The binder covers a patch of the DUF3024 domain-containing protein from Vibrio, where a helix end and a proline-rich loop lie beside two strands and the C-terminal tail.

Target: MAFSEFECARYLKMMEQCVEAIRPPQAIRAQIDFVAEIDNQSLMLYELSSSFSRDGSTQRYPVAKITYVKTKKHWVLYGMRASGKWMKHSTHTLLELAIGTLQADPDSNFFG

Starting nanobody: EVQLVESGGGLVQAGGSLRLSCVASGIPISKLNPAWYRQPPGNERDWVATIIKQRTFLADSVKGRFTVSRDNAKNTLYLQMNSLEPEDTATYYCWDQTNQIWGQGTLVTVSS

Predicted structure:
């Protein structure tokens, strides 16, 4: 179920293009930014923020994940709810479609 | 195609106020990553204000005097500028990080 090294590199590059599209201006990236990671069979999106820390340390908050379901050969996009639960948003046959949906809907479900 | 059109610039006396508008077309502004920049005469463009999720960020030089807001129903990003100073004289630009596009700019001149 793990991605190959080639798949990891390819998928992470695609997700990083999404990150670049949603990133804040460089002037404030020390306060708030976004990063992408691969975690087992999921592409993860985190917000990095120092706004809620008393010591100025950067905290990582999950925003979204895109999980490949091998038995169904599709990708599932999840958003993080205020409850701390992952909520299914949509399913897609192509990773590009899941990433595009995440990027296009940042204010409604994923980014506030 | 995605376009950004700024308006609301003009000549104003120091201490006065102006409200700039940036109207998006081709896509809902809720799906953009917009920011305000300004370019003083003979200088480079500097970041002024950004809205991320429900949070606003302002450059130190304008904190307490400017506010940024978004009206999704009008597809418009606003910059409310109060207590204007001659140093605020610049062409103000709307920027969208998602599509990496600039508006045409609107000139603000603050006289003493």
């Amino acid at each position: 179920m793990a991605f190959s090294e080639f798949e990891c590199a390819r998928y992470l590059k695609m997700m990083e293009q999404c990150v670049e599209a949603i990133r804040p201006p460089q002037a404030i990236r020390a306060q708030i930014d976004f990063v992408a990671e691969i975690d087992n069979q999921s592409l993860m999106l985190y917000e990095l923020s120092s706004s809620f820390s008393r010591d100025g340390s950067t905290q990582r908050y999950p925003v979204a994940k895109i999980t490949y379901v091998k038995t169904k050969k599709h990708w599932v996009l999840y958003g993080m709810r205020a409850s701390g639960k992952w909520m299914k948003h949509s399913t897609h046959t192509l990773l590009e479609l899941a990433i595009g949906t995440l990027q296009a809907d940042p204010d409604s479900n994923f980014f506030g | 195609e995605v376009q950004l059109v700024e308006s609301g610039g003009g000549l104003v006396q120091a201490g006065g106020s102006l409200r700039l508008s940036c109207v998006a077309s081709g896509i809902p502004i809720s799906k953009l990553n917009p920011a305000w920049y300004r370019q003083p005469p003979g200088n480079e463009r500097d970041w002024v204000a950004t809205i991320i999720k429900q949070r606003t960020f302002l450059a130190d030089s304008v904190k307490g005097r400017f506010t940024v807001s978004r009206d999704n129903a009008k597809n418009t990003l606003y910059l409310q500028m109060n207590s204007l100073e001659p140093e605020d004289t610049a062409t103000y630009y709307c920027w969208d990080q998602t599509n990496q596009i600039w508006g045409q700019g609107t000139l603000v001149t603050v006289s003493s």

Every complex here is a computer model, and every binding outcome a prediction drawn from it. Numbering is sequential along each chain, not by an antibody scheme. Mutations are always in the binder, and the residues it contacts are the target's.

## Round 1

Problem: Binder Ser30 has no lasting contact, while Phe57 rests on target Ile28 and Ile32. Predict the consequence for target engagement of tyrosine in place of Ser30 and methionine in place of Phe57.

Solution: Probably much weaker engagement. No reliable pose emerges. Flexible methionine may cover the isoleucines less well than a ring, though either mutation could be responsible.

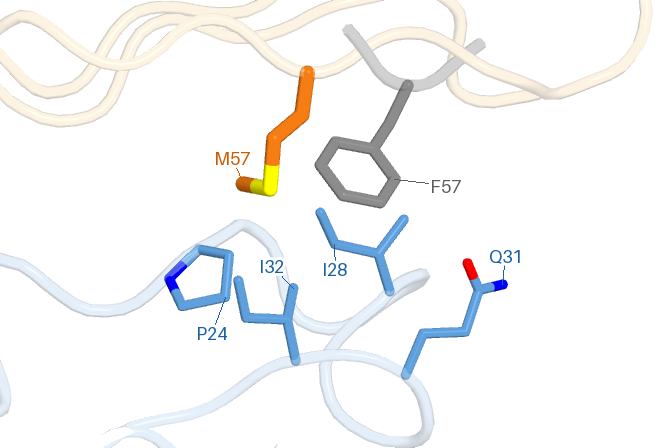
Methionine in place of Phe57 near target Ile28 and Ile32, with the old side chain gray, the new one orange and target residues blue. Dashes in these pictures mark polar contacts in a single prediction; the description keeps to bonds found in a majority of the models.

## Round 2

Problem: Binder Lys53 forms a salt bridge with target Glu47 and touches Phe111; Phe57 covers Ile28 and Ile32. Do histidine in place of Lys53 and tyrosine in place of Phe57 make this binder stickier?

Solution: No, it is predicted to be far less sticky. The nonpolar contacts survive, but His53 gives up the salt bridge and gains nothing. Tyr57's hydroxyl may also suit its greasy surroundings poorly.

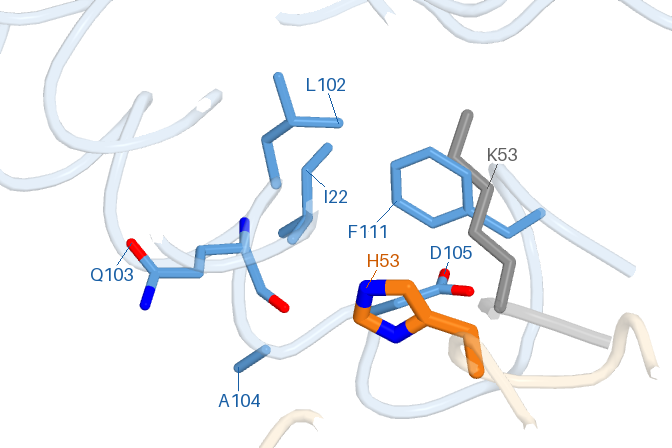
Histidine in place of Lys53 near target Ile22 and Phe111, with the old binder laid onto the new pose.

## Round 3

Problem: Binder Lys31 grazes target Ala104, Lys53 meets Glu47 and Phe111, and Gln97 hydrogen-bonds to Glu20 and touches Ala21. Should combining arginine in place of Lys31, arginine in place of Lys53 and methionine in place of Gln97 be avoided?

Solution: Yes, predicted binding drops steeply, leaving the pose uncertain. Methionine's side chain cannot reproduce glutamine's hydrogen bonding, which may contribute.

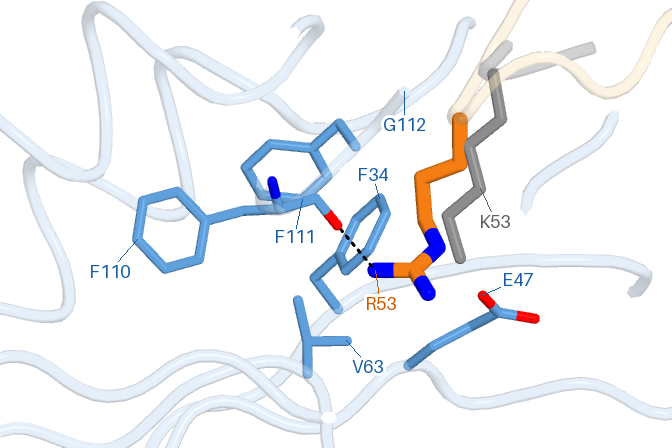
Arginine in place of Lys53 near target Glu47 and Phe111.

## Round 4

Problem: Binder Asn33 hydrogen-bonds to the target backbone at Ala21, Ile22 and Arg23; Gln54 brushes Gly112. Would you expect arginine in place of Asn33 and arginine in place of Gln54 to destabilise the complex?

Solution: Yes, it is likely destabilised. Arg33 keeps only the Ile22 bond, Arg54 finds no partner, and Gln97 trades its Glu20 bonds for one to Arg23. Arginine may be too long to sit so near the target backbone.

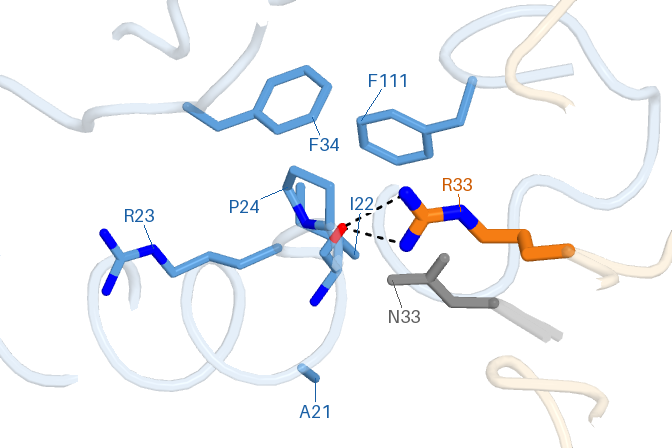
Arginine in place of Asn33 beside target Ala21, Ile22 and Arg23.

## Round 5

Problem: Binder Ser30 is free, Asn33 bonds to the target backbone, and Phe57 covers Ile28 and Ile32. Say what aspartate in place of Ser30, isoleucine in place of Asn33 and tyrosine in place of Phe57 do to the interaction.

Solution: They are predicted to loosen it greatly, and no dependable pose forms. Branched isoleucine plausibly crowds a backbone its side chain cannot bond to.

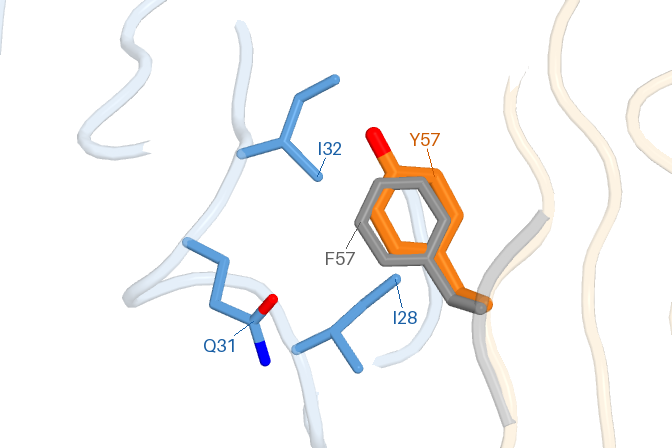
Tyrosine in place of Phe57 near target Ile28, Gln31 and Ile32, with the variant laid onto the earlier design's pose.

## Round 6

Problem: Binder Lys31 skims target Ala104, Lys53 meets Glu47 and Phe111, and Phe57 covers the isoleucine pair. Predict how engagement responds to serine in place of Lys31, arginine in place of Lys53 and serine in place of Phe57.

Solution: Probably far weaker engagement, with no trustworthy pose. Small, polar Ser57 would leave the isoleucines exposed, although the other mutations may share the blame.

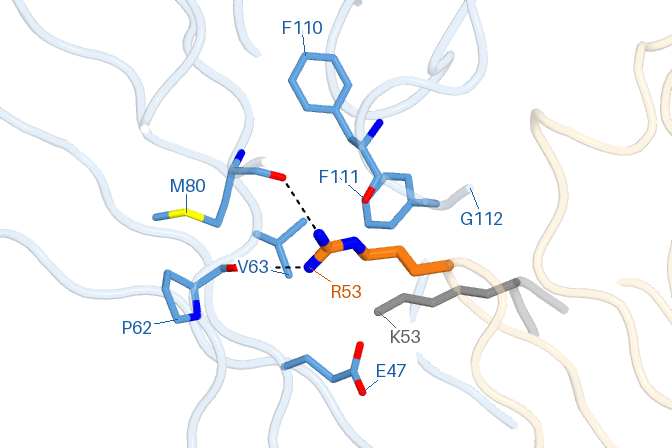
Arginine in place of Lys53 near target Glu47, Phe110 and Phe111.

## Round 7

Problem: Binder Ser30 has no partner, Asn33 bonds to the target backbone from Ala21 to Arg23, and Thr98 bonds to Ala21. Do glycine in place of Ser30, tyrosine in place of Asn33 and asparagine in place of Thr98 make the binder stickier?

Solution: No, it is modelled as much less sticky, and its placement is unresolved. Bulk at position 33 is again a suspect.

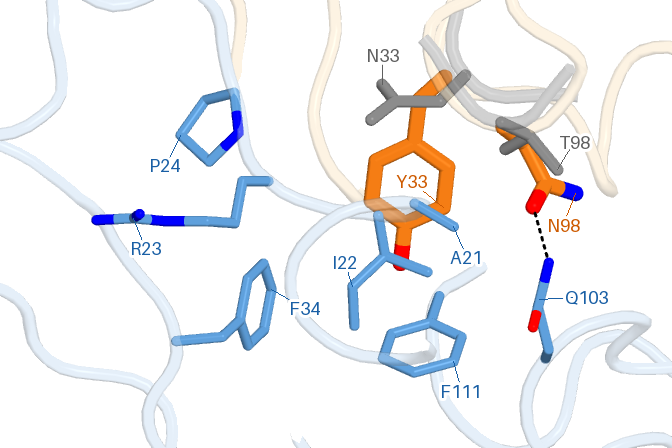
Tyrosine in place of Asn33 and asparagine in place of Thr98 near target Ala21, Ile22 and Arg23.

## Round 8

Problem: Binder Lys31 grazes target Ala104, Leu32 holds no contact, and Lys53 meets Glu47 and Phe111. Should combining arginine in place of Lys31, proline in place of Leu32 and tyrosine in place of Lys53 be avoided?

Solution: No, it boosts predicted binding, and this variant becomes the running best. Pro32 nestles against Ile22 and Phe111, Tyr53 lies against Phe34, Phe111 and Gly112, and Arg31 brushes Gln103. The added nonpolar contact apparently outweighs losing the salt bridge and two hydrogen bonds.

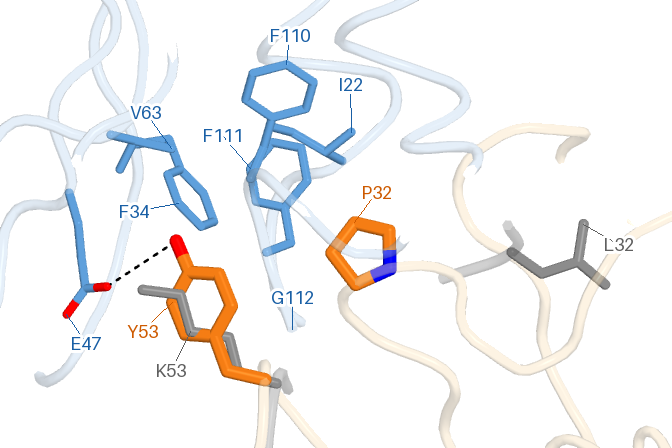
Tyrosine in place of Lys53 and proline in place of Leu32 near target Ile22, Phe34 and Phe111.

## Round 9

Problem: Binder Ile52 touches target Pro24 and Ile32, while Asn99 has no regular partner. Would you expect tyrosine in place of Ile52 and serine in place of Asn99 to destabilise the complex?

Solution: Yes, it is likely much less stable. Tyr52 bonds to the Ile22 backbone and spreads across Arg23, Pro24, Ile28, Ile32 and Phe34. However, the binder shifts, Pro32 leaves Ile22, and Asn33 loses its backbone bonds. Tyr52 and Asn33 may compete for the same stretch of target.

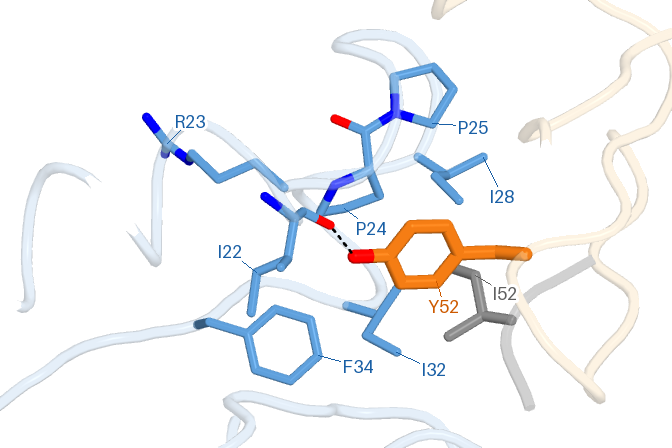
Tyrosine in place of Ile52 among target Ile22, Pro24, Ile32 and Phe34.

## Round 10

Problem: Binder Pro34 makes no lasting contact, Ile52 touches target Pro24 and Ile32, and Gln54 skims Gly112. Say what valine in place of Pro34, tyrosine in place of Ile52 and threonine in place of Gln54 do to the interaction.

Solution: They loosen it sharply in the prediction. Tyr52 again bonds to Ile22, Thr54 settles on Gly112, and Arg31 pairs with Asp105. Yet Asn33 loses its Arg23 bond and Gln97 its Glu20 bond, consistent with crowding by the tyrosine.

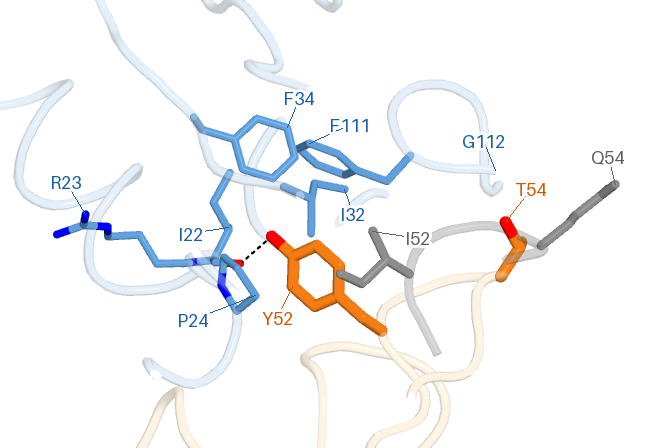
Tyrosine in place of Ile52 and threonine in place of Gln54 near target Ile22, Phe34 and Gly112.

## Round 11

Problem: Binder Pro34 is unengaged, Gln54 skims target Gly112, and Thr98 touches and hydrogen-bonds to Ala21. Predict the consequence for engagement of valine in place of Pro34, threonine in place of Gln54 and glycine in place of Thr98.

Solution: Probably stronger engagement, and this is the new running best. Val34 has no partner, Thr54 rests on Gly112, and Gly98 only grazes Ala21. The binder repositions, with Tyr53 reaching Ile22 and bonding to the Gln103 backbone. Giving up the Ala21 bonds may permit a better seating, though no mutation is isolated.

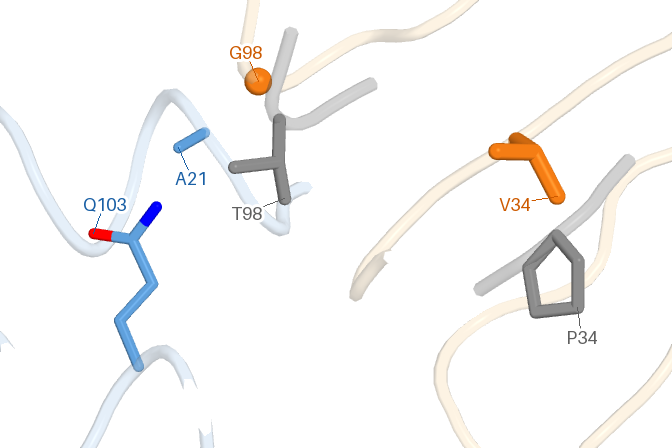
Glycine in place of Thr98 and valine in place of Pro34, with target Ala21 and Gln103.

## Round 12

Problem: Binder Asn33 bonds to the target backbone at Ile22 and Arg23, and Ile52 now touches only Pro24. Do alanine in place of Asn33 and tyrosine in place of Ile52 make the binder stickier?

Solution: Yes, it is predicted to be stickier, and both mutations join the running best. The pose adjusts: Ala33 touches Pro25, while Tyr52 bonds to the Ile22 backbone and contacts Arg23, Pro24, Ile28, Ile32 and Phe34. Alanine probably makes the room tyrosine lacked in rounds 9 and 10, although the inherited Gly98 could also matter.

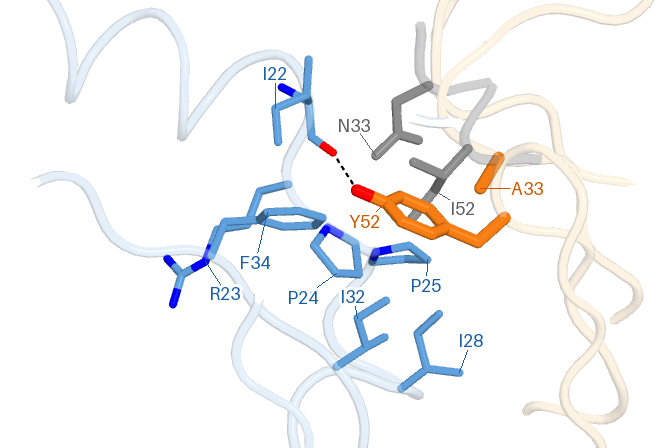
Tyrosine in place of Ile52 and alanine in place of Asn33 near target Ile22, Pro24, Pro25 and Phe34.

## Round 13

Problem: Binder Tyr52 bonds to target Ile22 amid broad nonpolar contact, and Phe57 covers Ile28, Gln31 and Ile32. Should pairing phenylalanine in place of Tyr52 with leucine in place of Phe57 be avoided?

Solution: Yes, predicted binding falls a long way. Most contacts persist, but Phe52 loses Ile22 and its hydrogen bond. The hydroxyl probably anchors the ring, though the smaller Leu57 may also cost something.

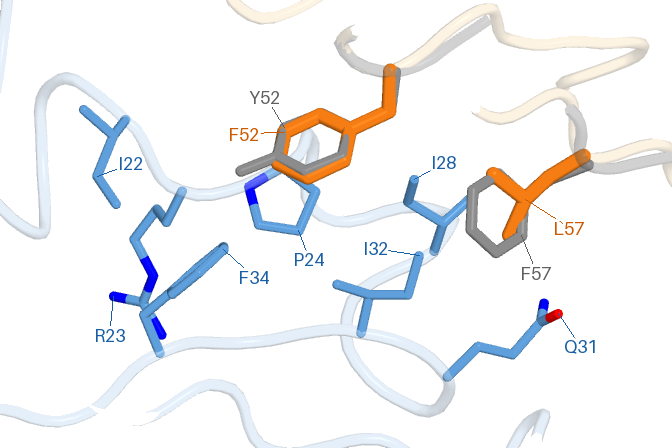
Phenylalanine in place of Tyr52 and leucine in place of Phe57 near target Ile22, Ile28 and Ile32.

## Round 14

Problem: Binder Tyr52 spans the target site from Ile22 to Phe34, and Tyr53 leans on Phe111. Would you expect leucine in place of Tyr52 and glycine in place of Tyr53 to destabilise the complex?

Solution: Yes, it is likely badly destabilised. Leu52 reaches only Ile32 and Phe34, and Gly53 scarcely meets the tail. The binder moves, and Arg31 loses its backbone bonds to Ala104 and Asp105. Removing both rings presumably leaves the site underfilled.

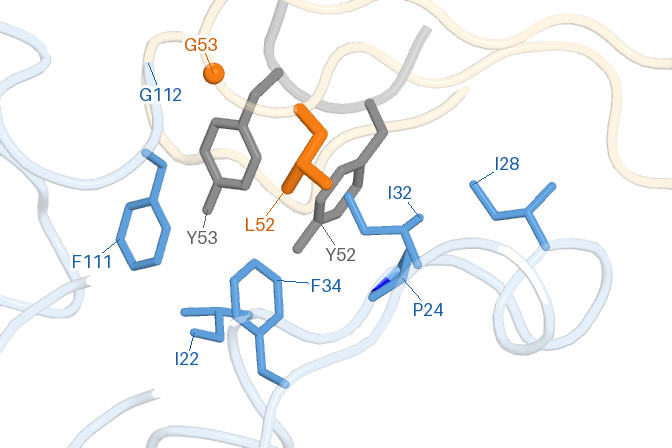
Leucine in place of Tyr52 and glycine in place of Tyr53 near target Ile32, Phe34 and Phe111.

## Round 15

Problem: Binder Tyr53 touches target Phe111, Arg55 forms a salt bridge with Glu47, and Phe57 covers Ile28, Gln31 and Ile32. Say what phenylalanine in place of Tyr53, valine in place of Arg55 and leucine in place of Phe57 do to the interaction.

Solution: They are expected to loosen it severely. Phe53 keeps Phe111 and adds Ile22, but Val55 has no partner and Leu57 misses Ile32. Losing the remaining salt bridge to Glu47 is a plausible cause.

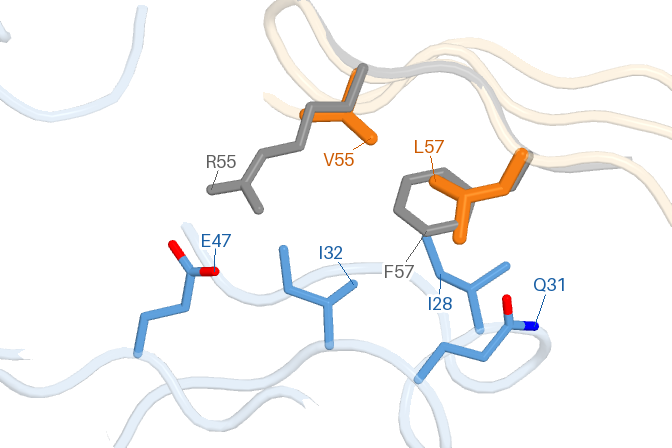
Leucine in place of Phe57 and valine in place of Arg55 near target Ile28, Ile32 and Glu47.

## Round 16

Problem: Binder Arg31 pairs with target Asp105 and bonds to the backbone there and at Ala104; Tyr52 bonds to Ile22, and Gln97 to Arg23. Predict how engagement responds to leucine in place of Arg31, phenylalanine in place of Tyr52 and aspartate in place of Gln97.

Solution: Probably much weaker engagement. Leu31 disengages, Phe52 keeps most of its packing without the bond, and Asp97 merely touches Pro25. Three polar anchors vanish together, which likely explains the drop.

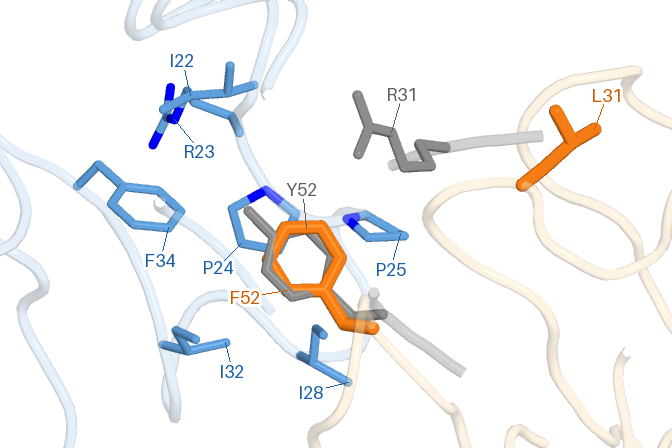
Phenylalanine in place of Tyr52 and leucine in place of Arg31, with target Ile22, Pro24 and Phe34.

## What the target wants

The best design overall comes from round 12 and includes the mutations of rounds 8 and 11. Its modelled interface is confident, and it is predicted to bind far better than the start.

Final nanobody: EVQLVESGGGLVQAGGSLRLSCVASGIPISRPAVAWYRQPPGNERDWVATIYYTRTFLADSVKGRFTVSRDNAKNTLYLQMNSLEPEDTATYYCWDQGNQIWGQGTLVTVSS

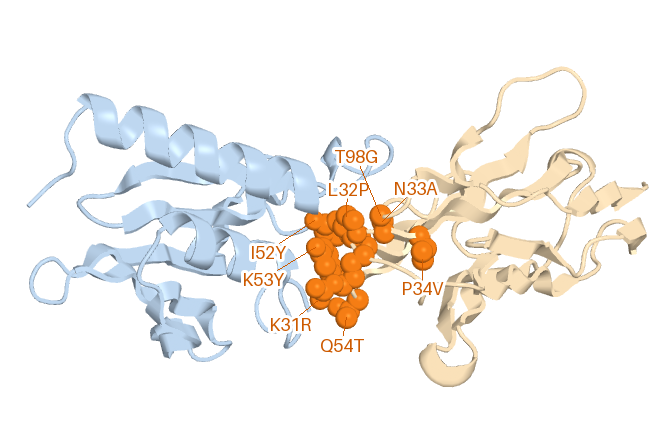
The whole final complex, with the target pale blue, the binder pale orange and side chains that differ from the start as orange spheres.

The predictions favor an aromatic core. Binder Tyr52 fills the site around target Pro24, Ile32 and Phe34 and bonds to the Ile22 backbone, with small Ala33 alongside. Phe57 covers Ile28 and Ile32, while Tyr53 meets Phe111. Around them, binder Pro32, Trp47, Thr54 and Trp95 rest on target Ile22, Ile28, Gly112 and Pro25, respectively.

They also favor polar anchors at the rim: binder Arg31 to target Asp105, Arg55 to Glu47, and Gln97 to the Arg23 backbone.

Although these mutations were only tried in combination, the predictions argue against bulk at binder position 33, Tyr52 alongside Asn33, swapping Tyr52 for phenylalanine or leucine, replacing Phe57, and stripping the charge from Arg31 or Arg55.